The target is an anti-sigma factor antagonist from Pseudonocardiaceae.

Target sequence: MTEHTTGRVTTTELDDGLLLVHVSGSLDAASHRPVAAELNALFERRPPSMVLDLREVDFMGSAGIALLINAKHRAGRLGTPFAVVADSRSVLRPLQISQVDGALPVHPTVDAAVAAVRLVST

Starting nanobody, numbered sequentially along the chain: QVQLVETGGGLVQPGGSLKLSCAASGSTSGIHLMGWYRQAPGKQRELVATMNIRGQTLSEDSVKGRFTISRDNAKNTVYLQMNSLKPEDTAVYYCNALVIRGGAEDYWGQGTQVTVSS

All structures, and every verdict on whether a mutation helps or harms binding, are computed rather than measured.

Round 1 makes Arg54Asn and Gly103Ser in the binder. Arg54, in CDR2, rests against target Gln99, while Gly103, in CDR3, grazes target Asn70. In this variant, predicted binding is weaker than in the starting design, which remains the current lead. Asn54 hardly reaches Gln99 and Ser103 makes only glancing contacts, so the shorter side chain at 54 may give up packing that nothing replaces.

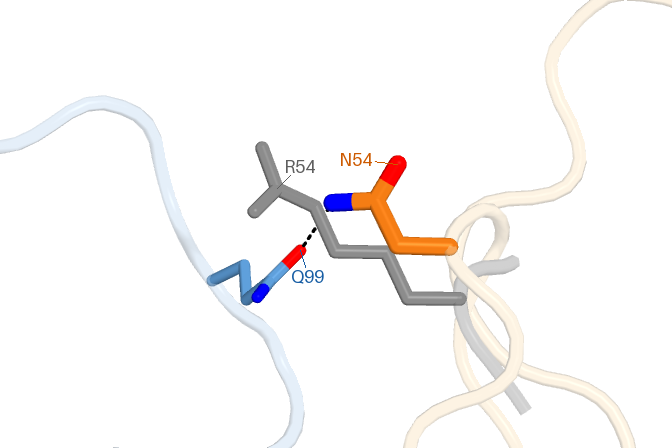
Arg54Asn beside target Gln99, with the old side chain gray, the new one orange and the target blue. The close-ups each come from a single predicted structure, whose polar contacts are dashed; the discussion ignores those that don't recur across predictions.

Round 2 pairs Arg54Gln with Leu58Phe, at a CDR2 position lying against target Arg93 and Ile97. For this binder, modelled association is strongly disfavored relative to the current lead. Phe58 keeps both neighbors, but Gln54 only brushes target Gln99, and binder Leu33 and Asn52 each lose an interaction with Ile97. The pair appears to disturb the fit around that residue.

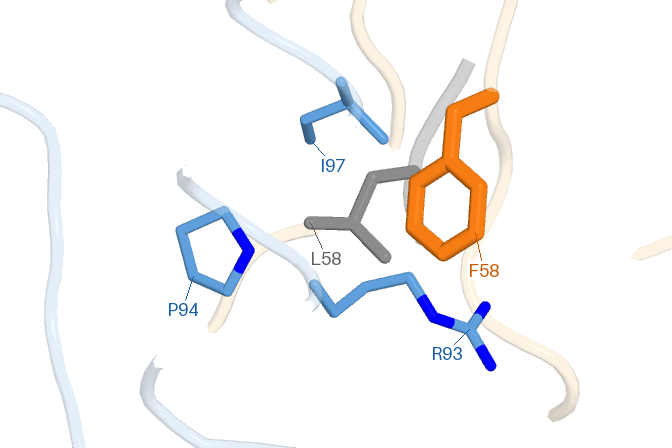
Leu58Phe with target Arg93, Pro94 and Ile97.

Round 3 tries Arg54Lys and Ala104Ile. Ala104, in CDR3, nestles against Ala66 and Ile69 on a target helix, and its backbone hydrogen-bonds to target Asn70. With these mutations, the binder likely ranks far below the current lead. No reliable bound arrangement emerges, so crowding of the helix by isoleucine is only a possibility.

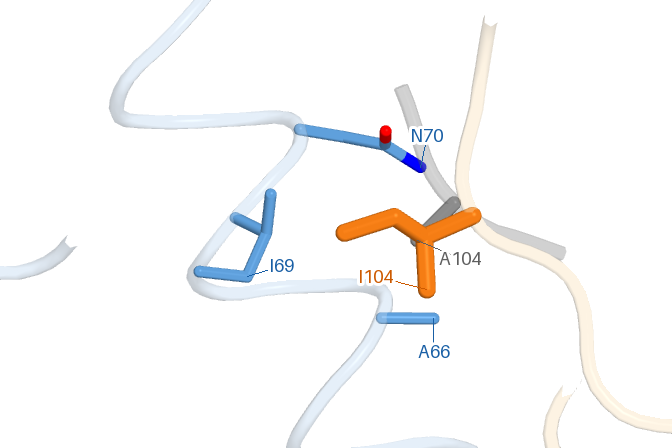
Ala104Ile with target Ala66, Ile69 and Asn70.

Round 4 combines Leu33Tyr and Gly103Gln. Leu33, in CDR1, sits against target Ile97 and Ser98. The pair is predicted to leave the nanobody a much weaker binder. Tyr33 keeps Ser98 but loses Ile97, binder Arg54 comes off target Gln99, and Gln103 merely skims target Asn70. The aromatic ring may fit beside Ile97 less well than leucine does.

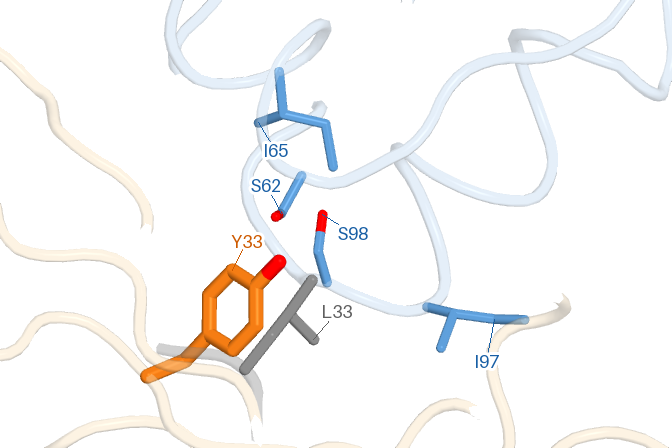
Leu33Tyr with target Ser62, Ile65, Ile97 and Ser98.

Round 5 makes Asn52Val and Gly102Leu. Asn52 packs against target Ile97 and Gln99, hydrogen-bonding to the former's backbone and to the latter, while Gly102 lightly touches target Ile69 and His73. In this variant, computed binding is far weaker than in the current lead. Val52, whose side chain cannot hydrogen-bond, keeps only the Gln99 packing, and binder Leu33 loses Ile97. New contacts, including a bond from the Leu102 backbone to His73, apparently do not compensate.

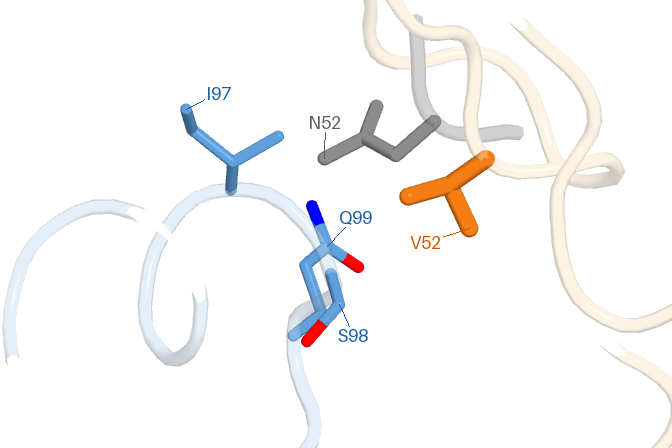
Asn52Val with target Ile97, Ser98 and Gln99.

Round 6 introduces Arg54Tyr and Ala104Ser, replacing residues that meet target Gln99 and the target's Ala66 helix, respectively. For this binder, predicted association is heavily disfavored relative to the current lead. The complex cannot be modelled with confidence, so contacts offer no explanation. Serine is only slightly larger than alanine, so any contribution from position 104 may involve polarity as well as size.

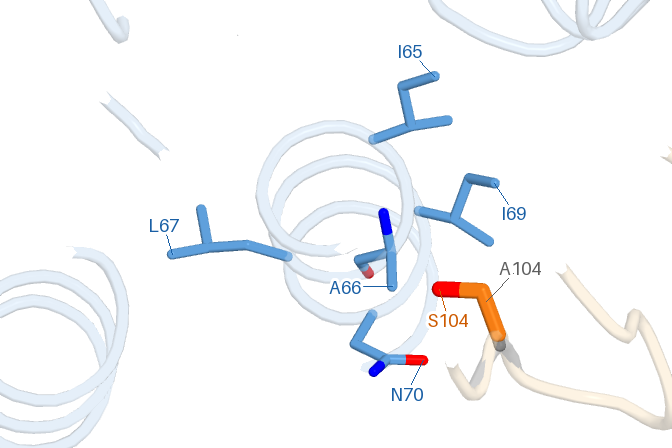
Ala104Ser, laid onto the earlier design's pose, with target Ile65, Ala66, Leu67, Ile69 and Asn70.

Round 7 tests Asn52Tyr, at the hydrogen-bonding CDR2 position, and Thr57Ile, where threonine just reaches target Ile97. With these mutations, the binder likely ranks far below the current lead. Its placement on the target is uncertain. Tyrosine may be too large for position 52, though this round cannot separate the two mutations.

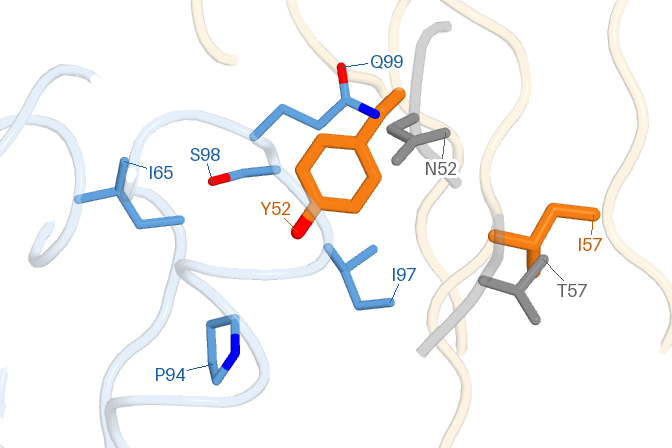
Asn52Tyr and Thr57Ile with target Ile65, Pro94, Ile97, Ser98 and Gln99.

Round 8 joins Asn52Ser with Ile53His, where isoleucine has only slight contact with target Gln99. The pair is expected to leave the nanobody a far weaker binder. Ser52 preserves both hydrogen bonds and His53 packs against Gln99, although position 52 no longer packs against target Ile97 and binder Tyr37 leaves target Gly61. These modest changes do not readily explain so large a drop.

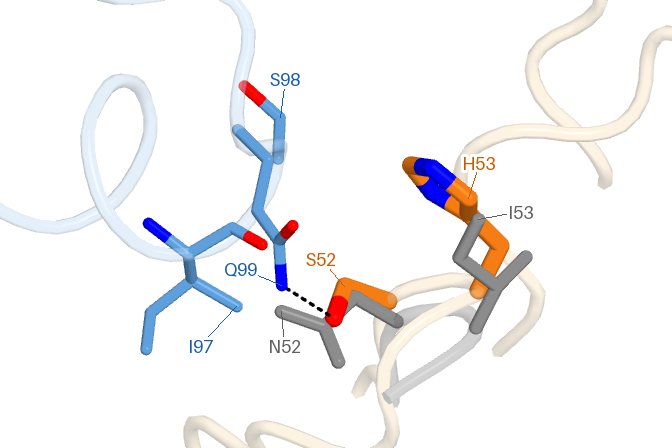
Asn52Ser and Ile53His with target Ile97 and Gln99.

Round 9 makes Asn52Phe and Asp106Tyr. Asp106, in CDR3, lies against target Ser62 and Ala63, hydrogen-bonding to the serine and to the alanine's backbone. In this variant, predicted binding is much weaker than in the current lead. The binder shifts: Phe52 meets target Ile97 and Ser98, binder Leu33 moves from those residues to Ser62, and Tyr106 retains only packing with Ala63. The original arrangement probably cannot accommodate both rings.

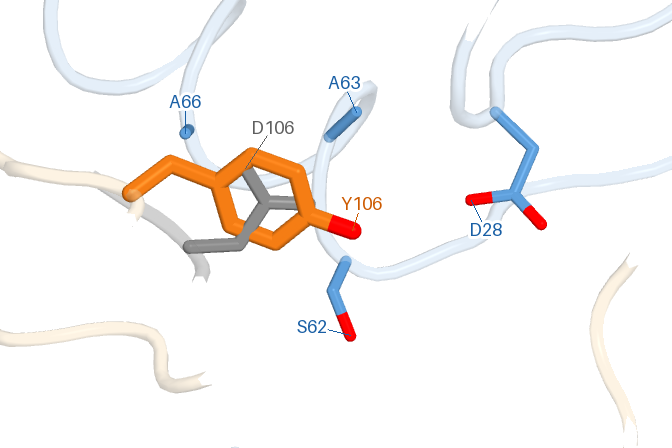
Asp106Tyr with target Asp28, Ser62, Ala63 and Ala66.

Round 10 tries His32Arg and Ile100Val. His32, in CDR1, grazes target Ser98, and Ile100, in CDR3, leans on target Ile69. For this binder, modelled association is favored over the current lead, and both mutations are carried forward. Val100 keeps the hydrophobic contact with a smaller side chain, while Arg32 still only grazes Ser98 in this model. The contacts do not explain the gain.

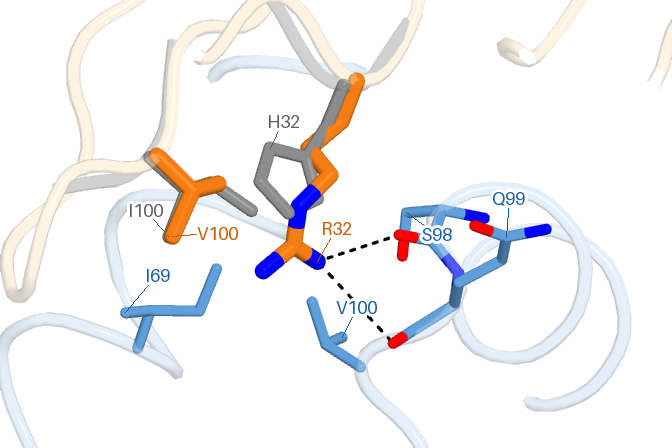
Ile100Val and His32Arg with target Ile69, Ser98, Gln99 and Val100.

Round 11 pairs Gln56Tyr with Gly102Thr. Gln56 brushes target Ile97 and Gln99, and the Gly102 backbone now hydrogen-bonds to target His73. With these mutations, the binder likely ranks below the current lead. Thr102 trades that bond for packing against His73, and Tyr56 scarcely reaches Ile97. Glycine's flexibility may suit this part of CDR3.

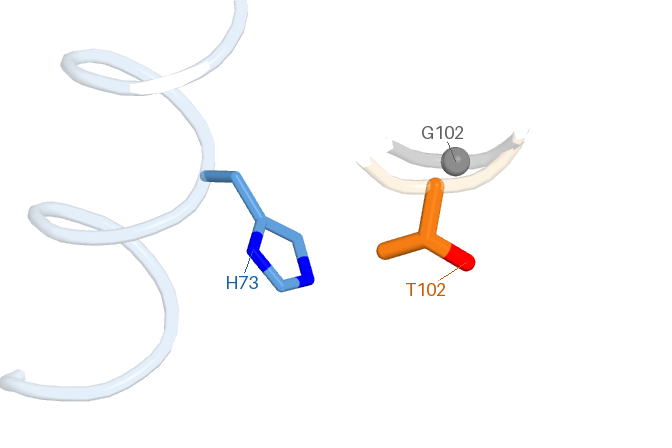
Gly102Thr with target His73.

Round 12 combines Thr57Ile and Ala104Tyr. Thr57 skims target Arg93 and Ile97, while Ala104 still sits against target Ala66 and Ile69. The pair is predicted to leave the nanobody a much weaker binder. As with the other Ala104 replacements, no dependable complex is obtained, which suggests that this site prefers a small, nonpolar side chain.

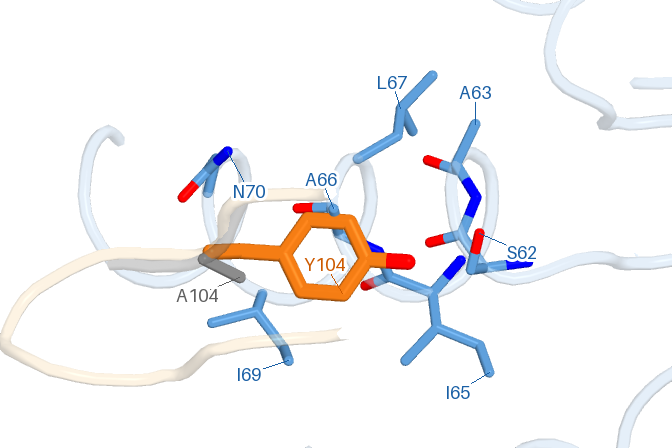
Ala104Tyr, laid onto the earlier design's pose, with target residues including Ala66, Ile69 and Asn70.

Round 13 tries Thr57Ile with Asp106Val, replacing the aspartate that hydrogen-bonds to target Ser62 and Ala63. In this variant, computed binding is stronger than in the current lead, and both mutations are kept. The Ile57 backbone hydrogen-bonds to target Arg93, which binder Leu58 no longer packs against. Val106 retains only packing with Ser62, while binder Tyr37 gains packing and a hydrogen bond with target Asp28. Removing a negative charge near that aspartate may help. The result also points to Ala104Tyr as the likelier culprit in round 12.

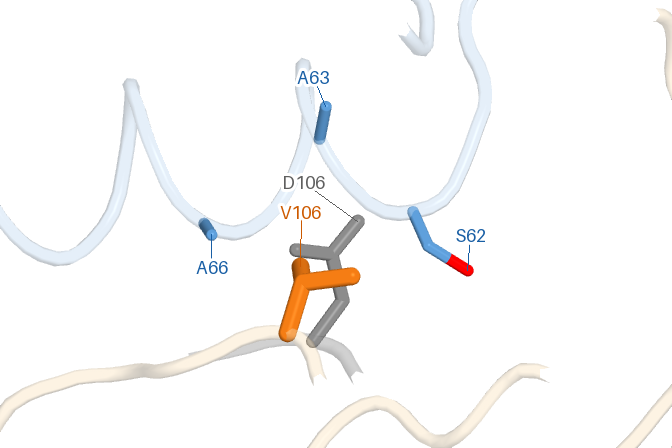
Asp106Val with target Ser62, Ala63 and Ala66.

Round 14 makes Leu33Gln and Asn96Tyr. Leu33 covers target Ile97 and Ser98, and Asn96, in CDR3, hydrogen-bonds to target Ser62. For this binder, predicted association is strongly disfavored relative to the current lead. Gln33 loses Ile97, Tyr96 touches Ser62 without bonding, and binder Leu47 parts from target Phe59. Both Leu33 replacements give up Ile97, consistent with a preference for an aliphatic side chain there.

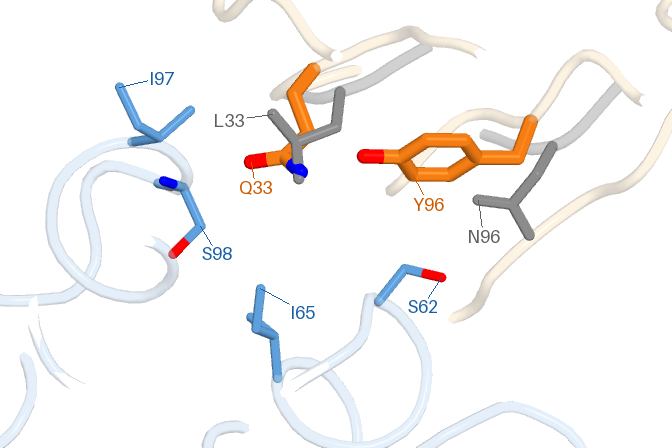
Leu33Gln and Asn96Tyr with target Ser62, Ile65, Ile97 and Ser98.

Round 15 restores two starting residues through Arg32His and Val106Asp. In the current lead, Arg32 hydrogen-bonds to the backbone of target Ser98 and Gln99, and Val106 rests on target Ser62. With these mutations, the binder likely ranks below the current lead. Asp106 recovers its hydrogen bonds, but His32 makes only faint contacts and binder Tyr37 loses target Asp28. At least one of Arg32 and Val106 therefore seems to contribute.

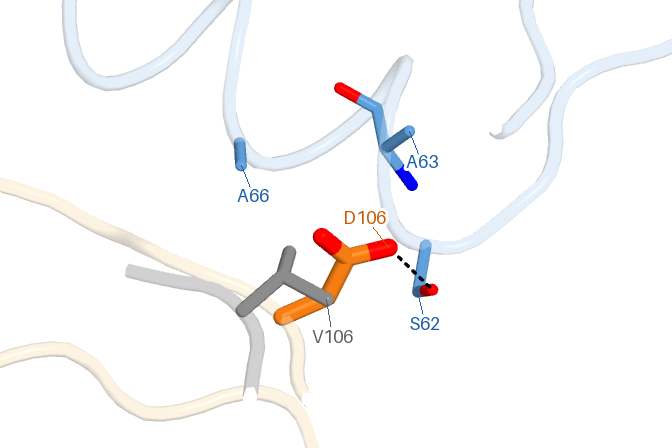
Val106Asp with target Ser62, Ala63 and Ala66.

Round 16 introduces Asn52Gly and Ile53Arg. Asn52 hydrogen-bonds to the backbone of target Ile97, while Ile53 has no consistent partner. The pair is predicted to leave the nanobody a stronger binder, and it becomes the current lead. Gly52 hardly touches Ile97, but Arg53 hydrogen-bonds to target Gln99. Glycine may let the loop position the long arginine, though neither mutation is tested alone.

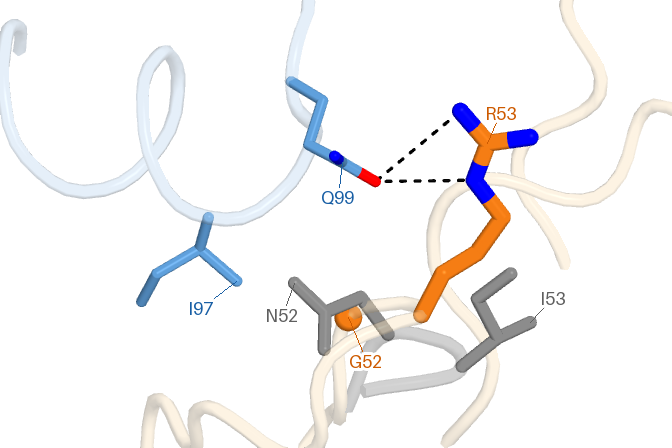
Asn52Gly and Ile53Arg with target Ile97 and Gln99.

Round 17 tests Arg32Lys and Arg54Leu. Arg32 lies against target Ser98 and bonds to the target backbone there and at Gln99, while Arg54 rests on Gln99. In this variant, predicted binding is about as strong as in the current lead, which is retained. Both new residues keep the packing, but Lys32 lacks the hydrogen bonds. Either those bonds matter little or Leu54 offsets their loss.

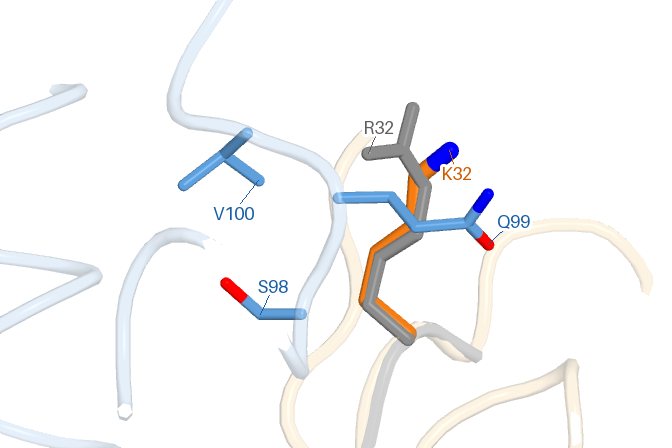
Arg32Lys with target Ser98, Gln99 and Val100.

The best design overall carries His32Arg, Asn52Gly, Ile53Arg, Thr57Ile, Ile100Val and Asp106Val. It is predicted to bind far better than the starting nanobody, with a confidently modelled interface.

Final sequence: QVQLVETGGGLVQPGGSLKLSCAASGSTSGIRLMGWYRQAPGKQRELVATMGRRGQILSEDSVKGRFTISRDNAKNTVYLQMNSLKPEDTAVYYCNALVVRGGAEVYWGQGTQVTVSS

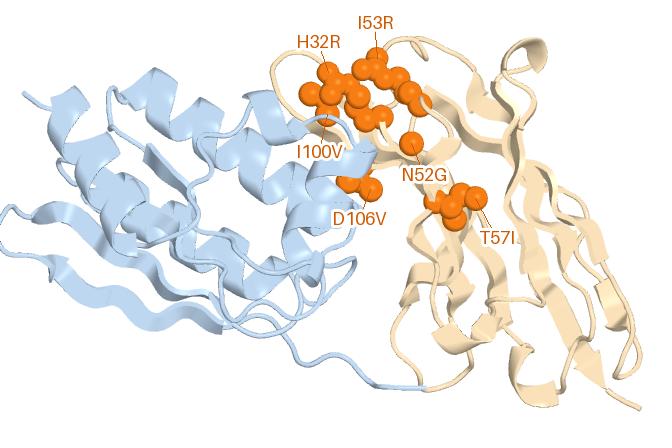
The whole final complex, with the target pale blue, the binder pale orange and side chains that differ from the start as orange spheres.

The predictions favor a binder that covers two parts of this target. Along the target helix from Ser62 to His73, they favor compact, mostly nonpolar CDR3 side chains: Leu98, Val100, Ala104 and Val106. Binder Asn96 and the backbones of Gly102 and Ala104 supply hydrogen bonds, with framework Tyr37, Leu47 and Trp108 adding contacts nearby. From target Arg93 to Gln99, they favor aliphatic packing by binder Leu33 and Leu58, a backbone bond from Ile57, and long, basic side chains at 32 and 53, the latter together with Gly52. Position 54 packs against target Gln99 as either arginine or leucine.

Although every mutation is tested with a partner, the predictions argue against larger or polar replacements for binder Ala104, polar residues at 33, replacing Gly102, and aromatic rings at 33, 52, 58, 96 or 106. Close fit appears to matter more than keeping every hydrogen bond, since those of binder Asn52 and Asp106 are both given up in designs predicted to bind better.